Scientist: The acyl carrier protein AcpXL presents a mostly helical site where greasy side chains lie among acidic ones and a few basic ones. A binder has to cover the hydrophobic surface without stranding those charges away from water. Ours is an antibody Fv.

The target sequence is: MVNRDAVMEYILSCLRETLENGPEVKPDSDLVNDLGLESIRVLDLLMKLEDEFDISIPINILLDVRTPEQLLNALIPHLEKAHGTL

The starting design is: VH: EVQLVESGGGLVQPGGSLRLSCAASGFTFSDYDMNWVRQAPGKGLEWVGEISSKAWSYTTHYAESVKGRFTISRDDSKNSLYLQMNSLKTEDTAVYYCARLDLIMTDDIYKLFGFDPWGQGTTVTVSS VL: DIVMTQTPLSLSVTPGQPASISCKSSQSFSKKFSKLLLNWVLQKPGQSPQRLIYELSKRASGVPDRFSGSGSGTDFTLKISRVEAEDVGVYYCMQFFSGKTFGQGTKLEIK

Here is the predicted structure of the unmutated complex.
Amino acid sequence: MVNRDAVMEYILSCLRETLENGPEVKPDSDLVNDLGLESIRVLDLLMKLEDEFDISIPINILLDVRTPEQLLNALIPHLEKAHGTL
Amino acid sequence: EVQLVESGGGLVQPGGSLRLSCAASGFTFSDYDMNWVRQAPGKGLEWVGEISSKAWSYTTHYAESVKGRFTISRDDSKNSLYLQMNSLKTEDTAVYYCARLDLIMTDDIYKLFGFDPWGQGTTVTVSS
Amino acid sequence: DIVMTQTPLSLSVTPGQPASISCKSSQSFSKKFSKLLLNWVLQKPGQSPQRLIYELSKRASGVPDRFSGSGSGTDFTLKISRVEAEDVGVYYCMQFFSGKTFGQGTKLEIK
């Protein structure tokens, strides 16, 4: 089922897998400053999200989103368009 | 013409400090991530570090071999990139290149063209 | 960091013959993602490095069509269909995925 908690857990799991032995990943972790991600790695996360949830995500989201929580919030309109109210 | 010119290389003793500069022209400097790459005599290319564009908050990353000793900064108003090198070691002896990360990102396009241009390099020799 | 391992480290080729350079990454990449991240760089004798191939297989401006790049996963290849004297130099593969790392370089010579 696609719901807010399921999407958040998927985001966090992708980041933990990517950061192998890295810092703790929390919903308020700064993707750049806390987790050390470059634009290329955030792009990889977006591609995984597009595939997992069958949605289209504008690439310019990379410029505004800094945390997993902010990413989820930015995805909600796209998820609702594709899957109905979460 | 898109161009990068390094300066500030020279001879320095182990434990010393040196600051390299890279002057950019022919493009909107603040839009681009900038990088330092070095090449020890007779050896291959080694990435040293980067500083991101204004849009990515000027975040820096460094190779493990220089972390804690080197600091990358930029001054977008002067179209200039800097490398502050402290606690220099003989293994830091190299030609140092600056390079622009040629990346275009718009609403629907992410195109990574790699490092272009490269400067001509500036030589750092760390020797007693 | 991702280690890029090139083979061979040195290559001596008769003019007009093909050459092939292998680059192996310590980490596997999806085919889509590797298209974005793999570059080849050429350093001719006495010169600064220059872009040769970007996005896995796309030739930089001025690069002849005898150069081609390919690969996926951990295995990437640069091919030169017919080596010419102007092709001498050191060829580096490079990745942008995690950190930025070069292969050790492959020196191409004419015999």
């Amino acid at each position: 089922m696609v719901n807010r908690d399921a999407v958040m857990e998927y985001i966090l799991s992708c980041l933990r897998e990517t950061l192998e032995n890295g810092p703790e990943v929390k919903p308020d972790s700064d993707l750049v400053n806390d987790l050390g991600l470059e634009s290329i790695r955030v792009l990889d996360l977006l591609m995984k999200l597009e595939d997992e949830f069958d949605i289209s995500i504008p690439i310019n989201i990379l410029l505004d989103v800094r945390t997993p929580e902010q990413l989820l919030n930015a995805l909600i309109p796209h998820l609702e368009k594709a899957h109905g109210t979460l | 013409e898109v161009q990068l010119v390094e300066s500030g290389g020279g001879l320095v003793q182990p434990g010393g400090s040196l600051r390299l500069s890279c002057a950019a022209s022919g493009f909107t400097f603040s839009d681009y991530d900038m990088n330092w790459v070095r090449q020890a005599p007779g050896k291959g290319l080694e990435w040293v570090g980067e500083i991101s564009s204004k849009a990515w908050s000027y975040t820096t990353h460094y190779a493990e071999s220089v972390k804690g000793r080197f600091t990358i900064s930029r001054d977008d108003s002067k179209n200039s990139l800097y490398l502050q090198m402290n606690s220099l070691k003989t293994e830091d002896t190299a030609v140092y290149y600056c390079a622009r990360l040629d990346l275009i990102m718009t609403d629907d396009i992410y195109k990574l063209f790699g490092f272009d241009p490269w400067g001509q390099g500036t030589t750092v020799t760390v020797s007693s | 960091d991702i280690v890029m391992t090139q083979t061979p480290l040195s290559l001596s080729v008769t003019p007009g013959q093909p050459a092939s350079i292998s680059c192996k990454s310590s980490q596997s990449f999806s085919k889509k993602f590797s298209k974005l991240l793999l570059n080849w760089v050429l350093q001719k004798p006495g010169q600064s490095p220059q872009r040769l191939i970007y996005e896995l297989s796309k030739r930089a401006s001025g690069v002849p069509d005898r150069f081609s790049g390919s690969g996926s996963g951990t295995d990437f290849t640069l091919k030169i269909s017919r080596v010419e004297a102007e092709d001498v130099g050191v060829y580096y593969c490079m990745q942008f995925f995690s950190g930025k790392t070069f292969g050790q370089g492959t020196k191409l010579e004419i015999k």

How do they meet?

Colleague: All the structures and outcomes here are computed predictions, unverified by measurement. Numbering runs sequentially along each chain, with no antibody scheme. I label binder residues VH or VL; unlabelled residues are the target's.

At the start, VH Trp56 rests against Val32, Ser39 and Leu62, while VH Met105 and VH Tyr110 cover the area around Ile59. VL Phe33 and VL Phe97 face the helix carrying Ile40, Arg41, Asp44 and Met47.

Scientist: The first trial is VL F33Q, in CDR-L1. Is that variant predicted to bind worse than the start?

Colleague: No, better, and it becomes the working design. The phenylalanine lies against Ile40, Asp44 and Met47, whereas glutamine hydrogen-bonds to Asp44. An amide probably suits that carboxylate better than a nonpolar ring does. Other contacts also change: for example, VH Leu101 reaches Ile40 and VH Asp108 reaches Pro58, while VL Lys100 loses its salt bridge to Glu38.

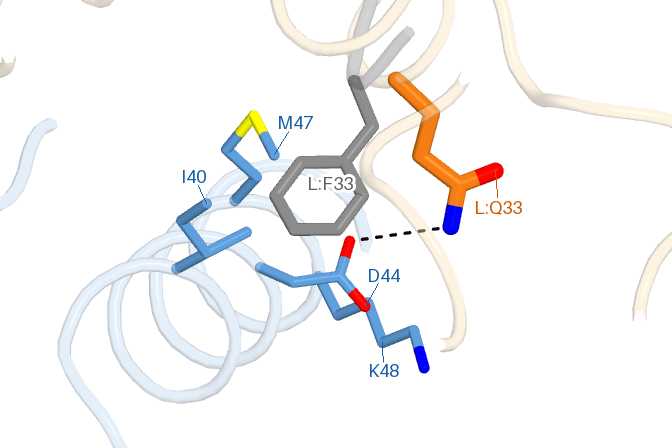
VL F33Q, with the old side chain in gray, the new one in orange, and target Ile40, Asp44, Met47 and Lys48 in blue. Here and below, any dashes link polar atoms that lie close in one sampled model; the text counts only contacts that most of the models share.

Scientist: Does VH Y110I, in CDR-H3, improve affinity?

Colleague: No, predicted affinity is steady, so the tyrosine stays. Both side chains sit against Leu43 and Ile59, which suggests that this patch needs hydrophobic cover but not necessarily an aromatic ring.

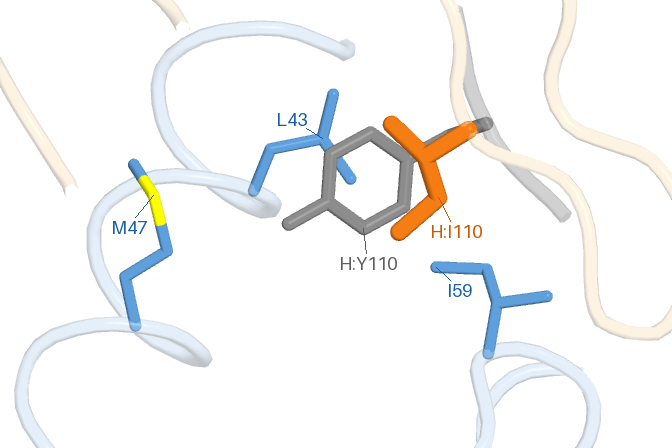
VH Y110I beside target Leu43, Met47 and Ile59.

Scientist: Does VH D107E, in the same loop, reduce affinity?

Colleague: No, it seems steady in the model, and the working design is unchanged. Either residue makes a backbone-to-backbone hydrogen bond with Asn60, which need not depend on side-chain length.

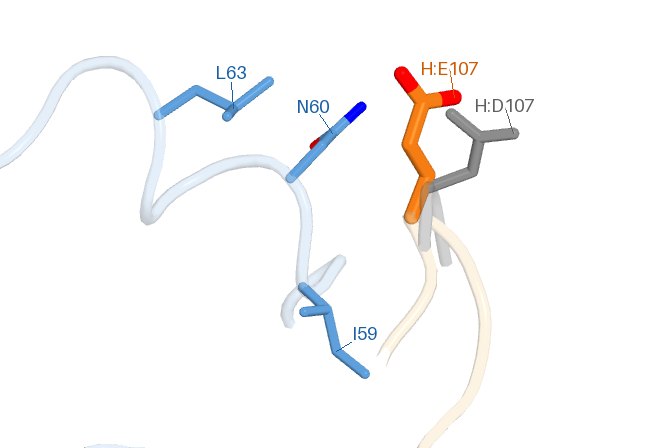
VH D107E near target Ile59, Asn60 and Leu63.

Scientist: Categorise VL F97W, in CDR-L3: affinity-enhancing, affinity-reducing or affinity-neutral.

Colleague: Strongly affinity-reducing, by prediction, so it is dropped. Tryptophan keeps both the backbone hydrogen bond to Arg41 and the contact with Asp44. VH Asp108 leaves Pro58, but that also happens in the two neutral trials. The contacts don't explain the drop, though a larger ring may be awkward among these charged residues.

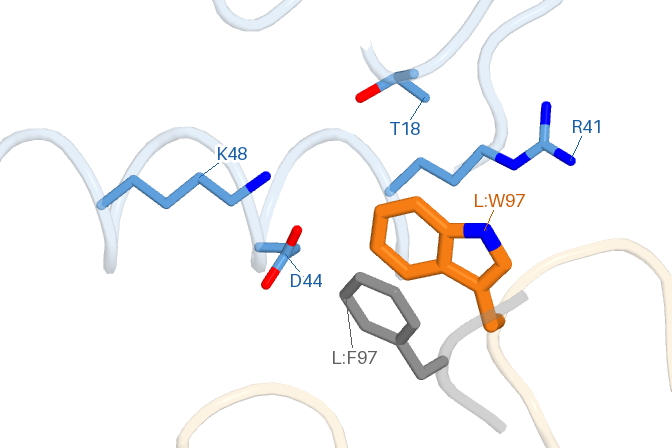
VL F97W with target Thr18, Arg41, Asp44 and Lys48.

Scientist: Does VH L101V, in CDR-H3, make a better or a worse binder?

Colleague: A worse one, as modelled, and we keep leucine. It reaches Ile40, while valine, a carbon shorter, makes no lasting target contact. The salt bridge from VL Lys100 to Glu38 returns, but apparently cannot make up for the lost packing.

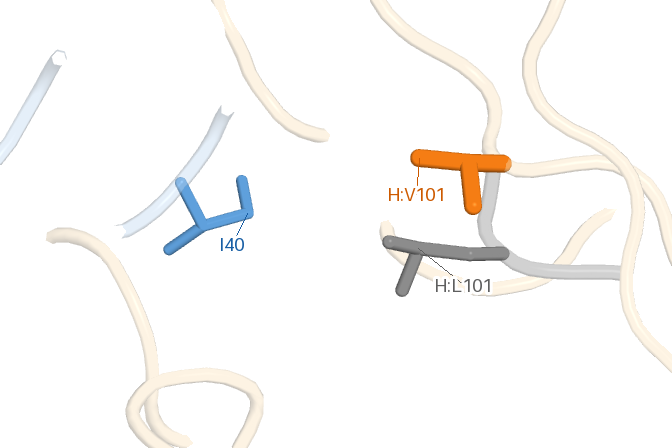
VH L101V and target Ile40.

Scientist: Is the VH I109V variant worse at binding than the working design?

Colleague: No, they are predicted to be comparable, so nothing changes. Both residues only graze Ile59 from this CDR-H3 position, so trimming a methyl group probably removes little from the interface.

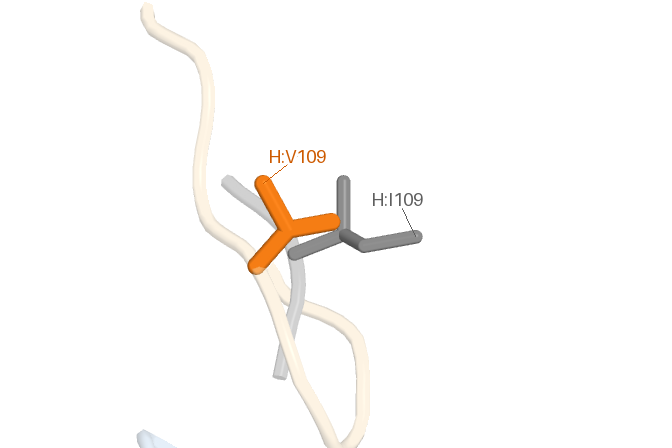
VH I109V, with no target residue near enough to be drawn.

Scientist: Tell me whether VL K32L, in CDR-L1, improves affinity.

Colleague: No, computed affinity drops sharply, and lysine stays. It lies along Met47 and Asp51 and forms salt bridges with Glu50 and Asp51. With leucine, the binder cannot be placed reliably. Losing the positive charge opposite two carboxylates is the likely cause.

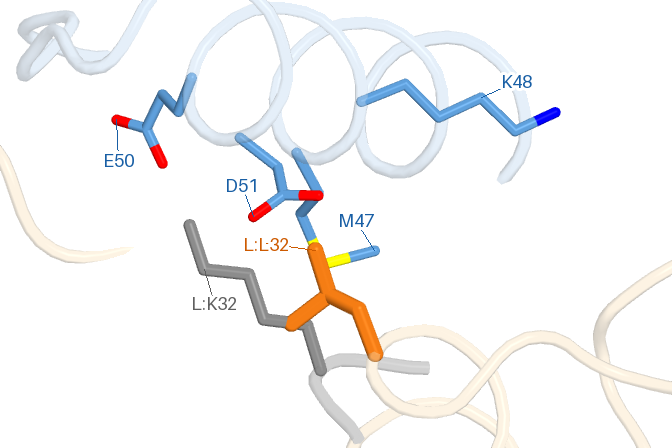
VL K32L with target Met47, Lys48, Glu50 and Asp51.

Scientist: Does VH W56I, in CDR-H2, reduce affinity?

Colleague: Yes, predicted affinity decreases, so tryptophan remains. In the working design its broad ring spans Val32, Glu38, Ser39 and Val42. Isoleucine merely brushes Val32, Leu37 and Ser39. Some contacts appear elsewhere and others vanish, but the simplest reading is that the smaller side chain covers this surface too thinly.

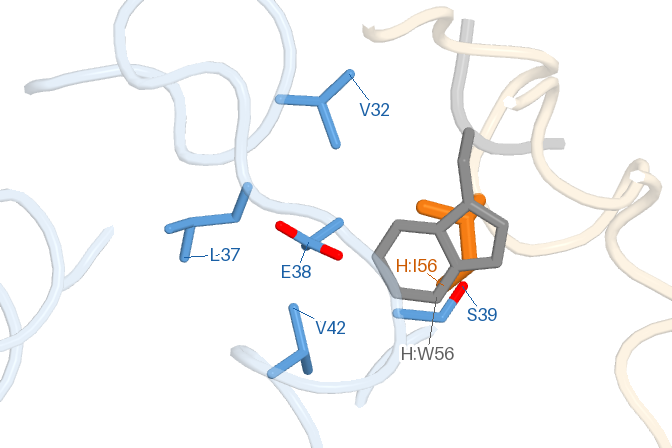
VH W56I among target Val32, Leu37, Glu38, Ser39 and Val42.

Scientist: How would you categorise VL Q33N?

Colleague: As strongly affinity-reducing in the prediction, so we keep glutamine. Its hydrogen bond to Asp44 gives way to a complex too uncertain to read. Asparagine offers the same amide on a shorter stalk, so I infer that reach matters here as well as polarity.

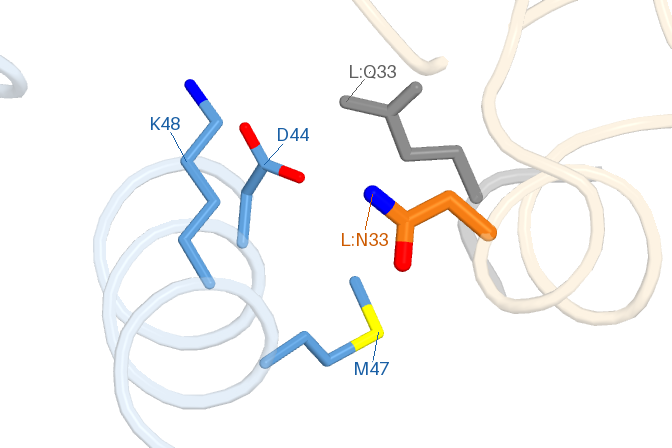
VL Q33N, with the variant laid onto the earlier design's pose, near target Asp44, Met47 and Lys48.

Scientist: Does VH D107G give a better or a worse binder?

Colleague: Neither; predicted binding stays comparable, and the substitution is not adopted. Glycine keeps the main-chain hydrogen bond with Asn60 and adds one with Ile59. Since aspartate, glutamate and glycine fare alike, this position seems to work through its backbone.

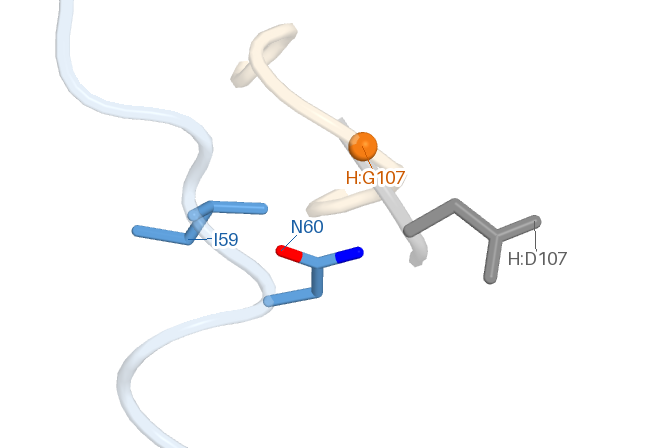
VH D107G beside target Ile59 and Asn60.

Scientist: Is VH D33L, in CDR-H1, worse at binding than the working design?

Colleague: Yes, far worse by prediction, and it is set aside. The aspartate only skims Ser39, yet the leucine variant has no dependable binding arrangement. So slight a contact doesn't explain that. The aspartate might help to shape the neighbouring loops, but that is conjecture.

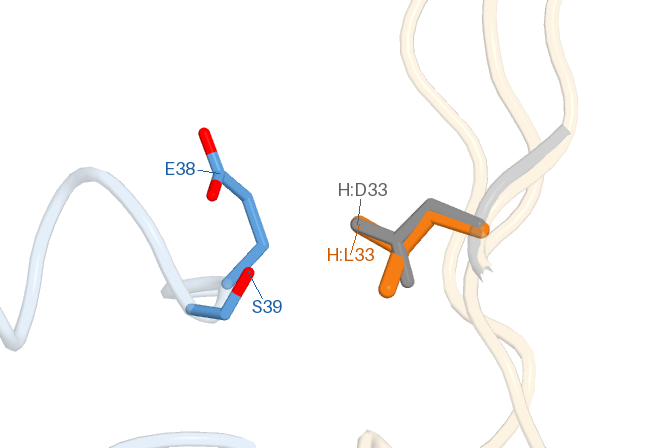
VH D33L, with the variant superimposed on the earlier design's pose, near target Glu38 and Ser39.

Scientist: This trial combines VH W56L/L103Y with VL L36D. Does affinity improve?

Colleague: No, modelled affinity is steady, and the working design stands. The binder shifts on the target. VH Leu56 meets Ser39, Val42 and Leu43, giving up the tryptophan's contacts with Val32 and Glu38. VH Tyr103 grazes Ile59, where leucine grazes Ser39 and Leu43. VL Asp36 loses the leucine's contact with Met47, while VL Ser34 gains hydrogen bonds to Asp44. Gains and losses may cancel, but no substitution can be judged separately.

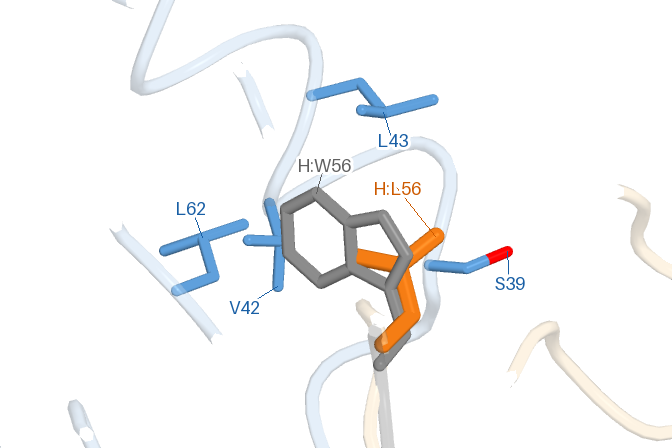
VH W56L, with the old binder laid onto the new pose, near target Ser39, Val42, Leu43 and Leu62.

Scientist: Does VH L101Y reduce affinity?

Colleague: Yes, it is expected to decrease, so leucine stays again. Tyrosine is larger but hardly meets Ile40, and among other rearrangements VH Asp107 loses its backbone bond to Asn60. Together with valine, this suggests that Ile40 needs a partner of about leucine's size and shape.

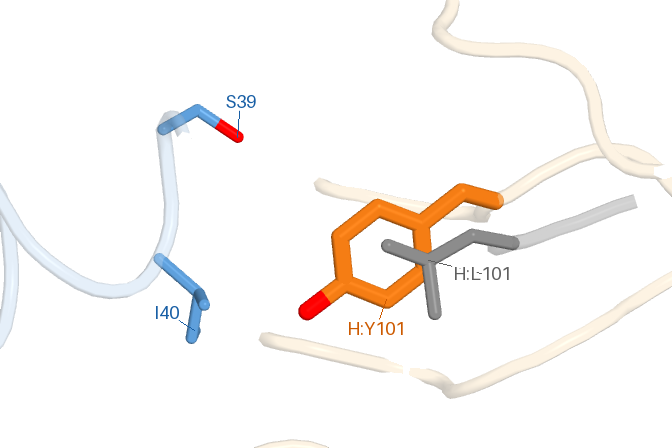
VH L101Y beside target Ser39 and Ile40.

Scientist: Categorise VH W56H/M105W/Y110W: enhancing, reducing or neutral.

Colleague: Predicted to be strongly affinity-reducing, and not carried forward. In the working design VH Trp56 covers the Val32 patch, while VH Met105 and VH Tyr110 share Leu43 and Ile59. The variant yields no trustworthy complex. Two new tryptophans might crowd each other, or histidine might cover too little; this trial can't separate those effects.

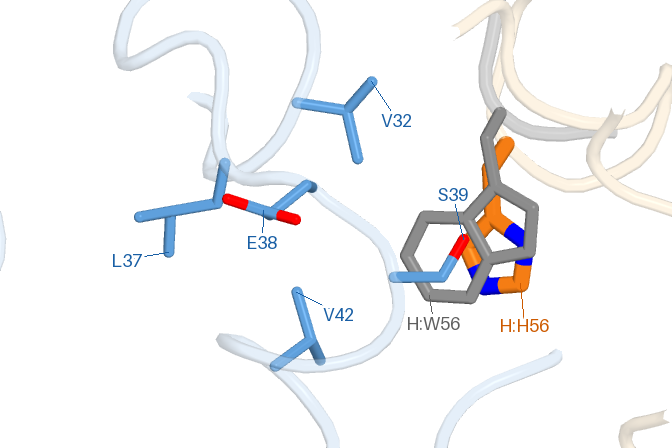
VH W56H with target Val32, Leu37, Glu38, Ser39 and Val42.

Scientist: Does VH M105I/D107E/I109S, all in CDR-H3, make a better or a worse binder?

Colleague: A better one, as predicted, and all three enter the working design. The contacts don't show why. Where methionine presses on Leu43 and Ile59, VH Ile105 only brushes them and Ser39. VH Glu107 keeps the backbone bond to Asn60, and VH Ser109 grazes Ile59 as isoleucine does. VH D107E is neutral alone, but the gain can only be credited to the combination.

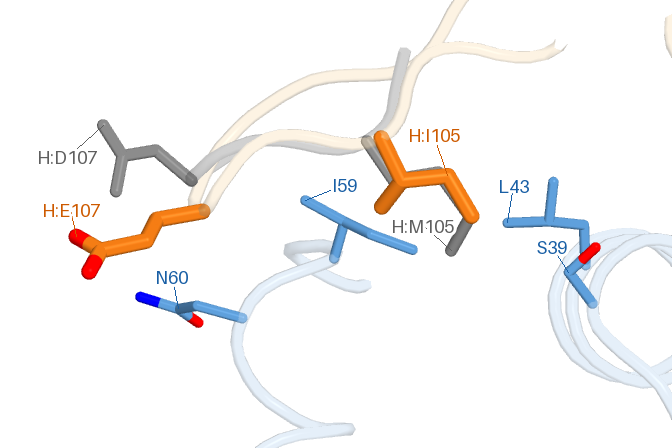
VH M105I/D107E near target Ser39, Leu43, Ile59 and Asn60.

Scientist: Is VH I105L worse at binding than this new working design?

Colleague: Yes, worse in the model, so isoleucine remains. Leucine sits more firmly against Leu43, but VL Phe96 and VL Phe97 both lose their backbone hydrogen bonds to Arg41. Closer packing at one spot may come at the cost of polar contacts across the interface.

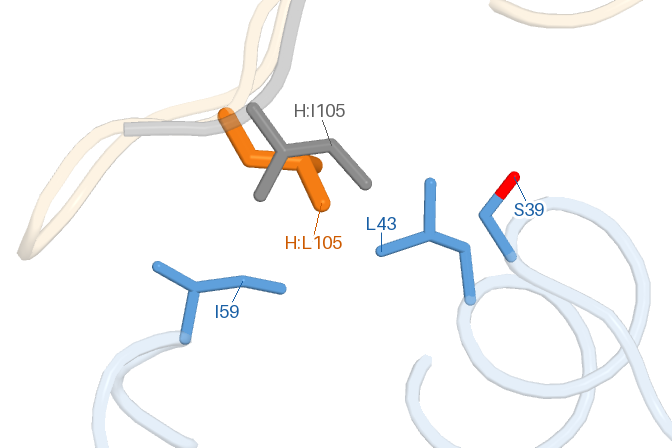
VH I105L with target Ser39, Leu43 and Ile59.

Scientist: Tell me whether VL L37W, in CDR-L1, improves affinity.

Colleague: No, predicted affinity falls steeply, and we keep leucine. It contacts Met47, whereas tryptophan settles against Ile40. VL Leu36 also leaves Met47, VL Lys32 loses its salt bridge with Glu50, and VH Glu107 loses its bond to Asn60. The bulky ring seems to unseat several contacts at once.

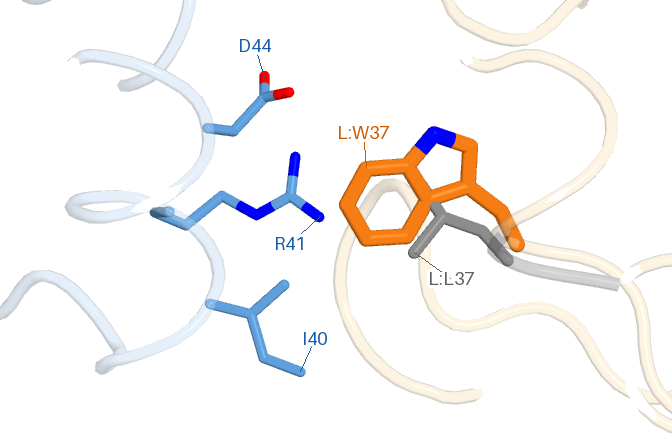
VL L37W, with the old binder superimposed on the new pose, near target Ile40, Arg41 and Asp44.

Scientist: Does VL F97L reduce affinity?

Colleague: No, predicted affinity increases greatly, and leucine joins the working design. It keeps the backbone hydrogen bond to Arg41 and sheds the ring's contacts with Asp44 and Lys48. Leucine thus ranks above phenylalanine, which ranks above tryptophan in the earlier trial. Perhaps aromatic bulk crowds these charged residues or screens them from water.

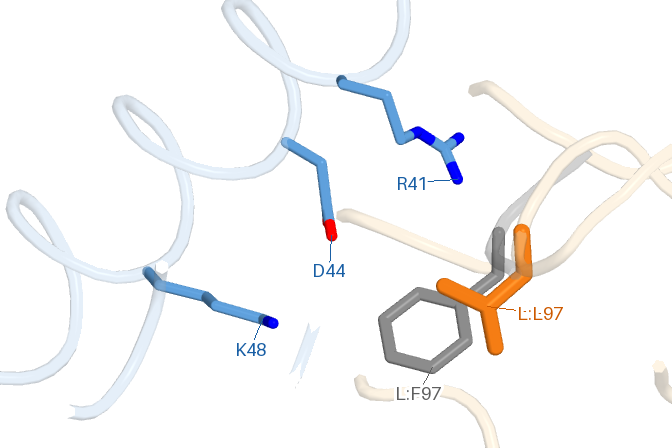
VL F97L beside target Arg41, Asp44 and Lys48.

Scientist: Which design is best overall?

Colleague: The one carrying VH M105I/D107E/I109S and VL F33Q/F97L. It is predicted to bind far better than the start, and its interface is modelled with confidence.

Its sequence is: VH: EVQLVESGGGLVQPGGSLRLSCAASGFTFSDYDMNWVRQAPGKGLEWVGEISSKAWSYTTHYAESVKGRFTISRDDSKNSLYLQMNSLKTEDTAVYYCARLDLIITEDSYKLFGFDPWGQGTTVTVSS VL: DIVMTQTPLSLSVTPGQPASISCKSSQSFSKKQSKLLLNWVLQKPGQSPQRLIYELSKRASGVPDRFSGSGSGTDFTLKISRVEAEDVGVYYCMQFLSGKTFGQGTKLEIK

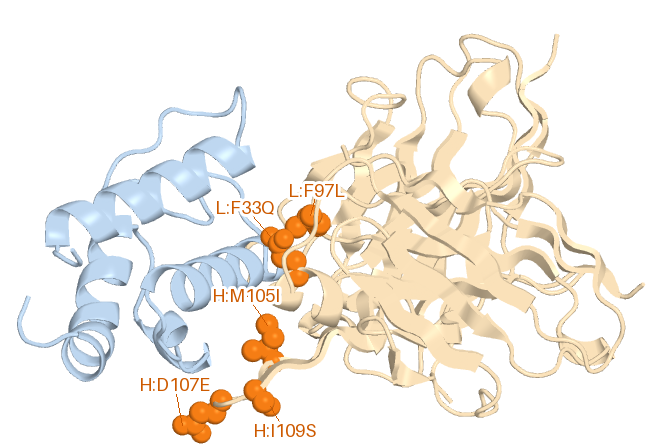
The whole final complex, with the target in pale blue, the binder in pale orange, and side chains that differ from the start as orange spheres.

Scientist: What does this target want from a binder?

Colleague: On the acidic helix face, the predictions favor long polar side chains: VL Lys32 for Glu50 and Asp51, and VL Gln33 for Asp44. On the hydrophobic patches they favor matched shapes: VH Leu101 on Ile40, VH Trp56 across Val32 and Val42, and tyrosine or isoleucine at VH position 110 over Leu43 and Ile59.

Arg41 and Asn60 are met by the binder's backbone. VH position 107, opposite Asn60, tolerates quite different residues, while VL position 97, opposite Arg41, does better with leucine than with a ring. The predictions also favor keeping VH Asp33, despite its nearness to the like charge of Glu38, and isoleucine over leucine at VH position 105.

They argue against removing the charge of VL Lys32, shortening VL Gln33, making VH Leu101 smaller or aromatic, and placing tryptophan at VL position 37 or 97, beside the target's charged helix.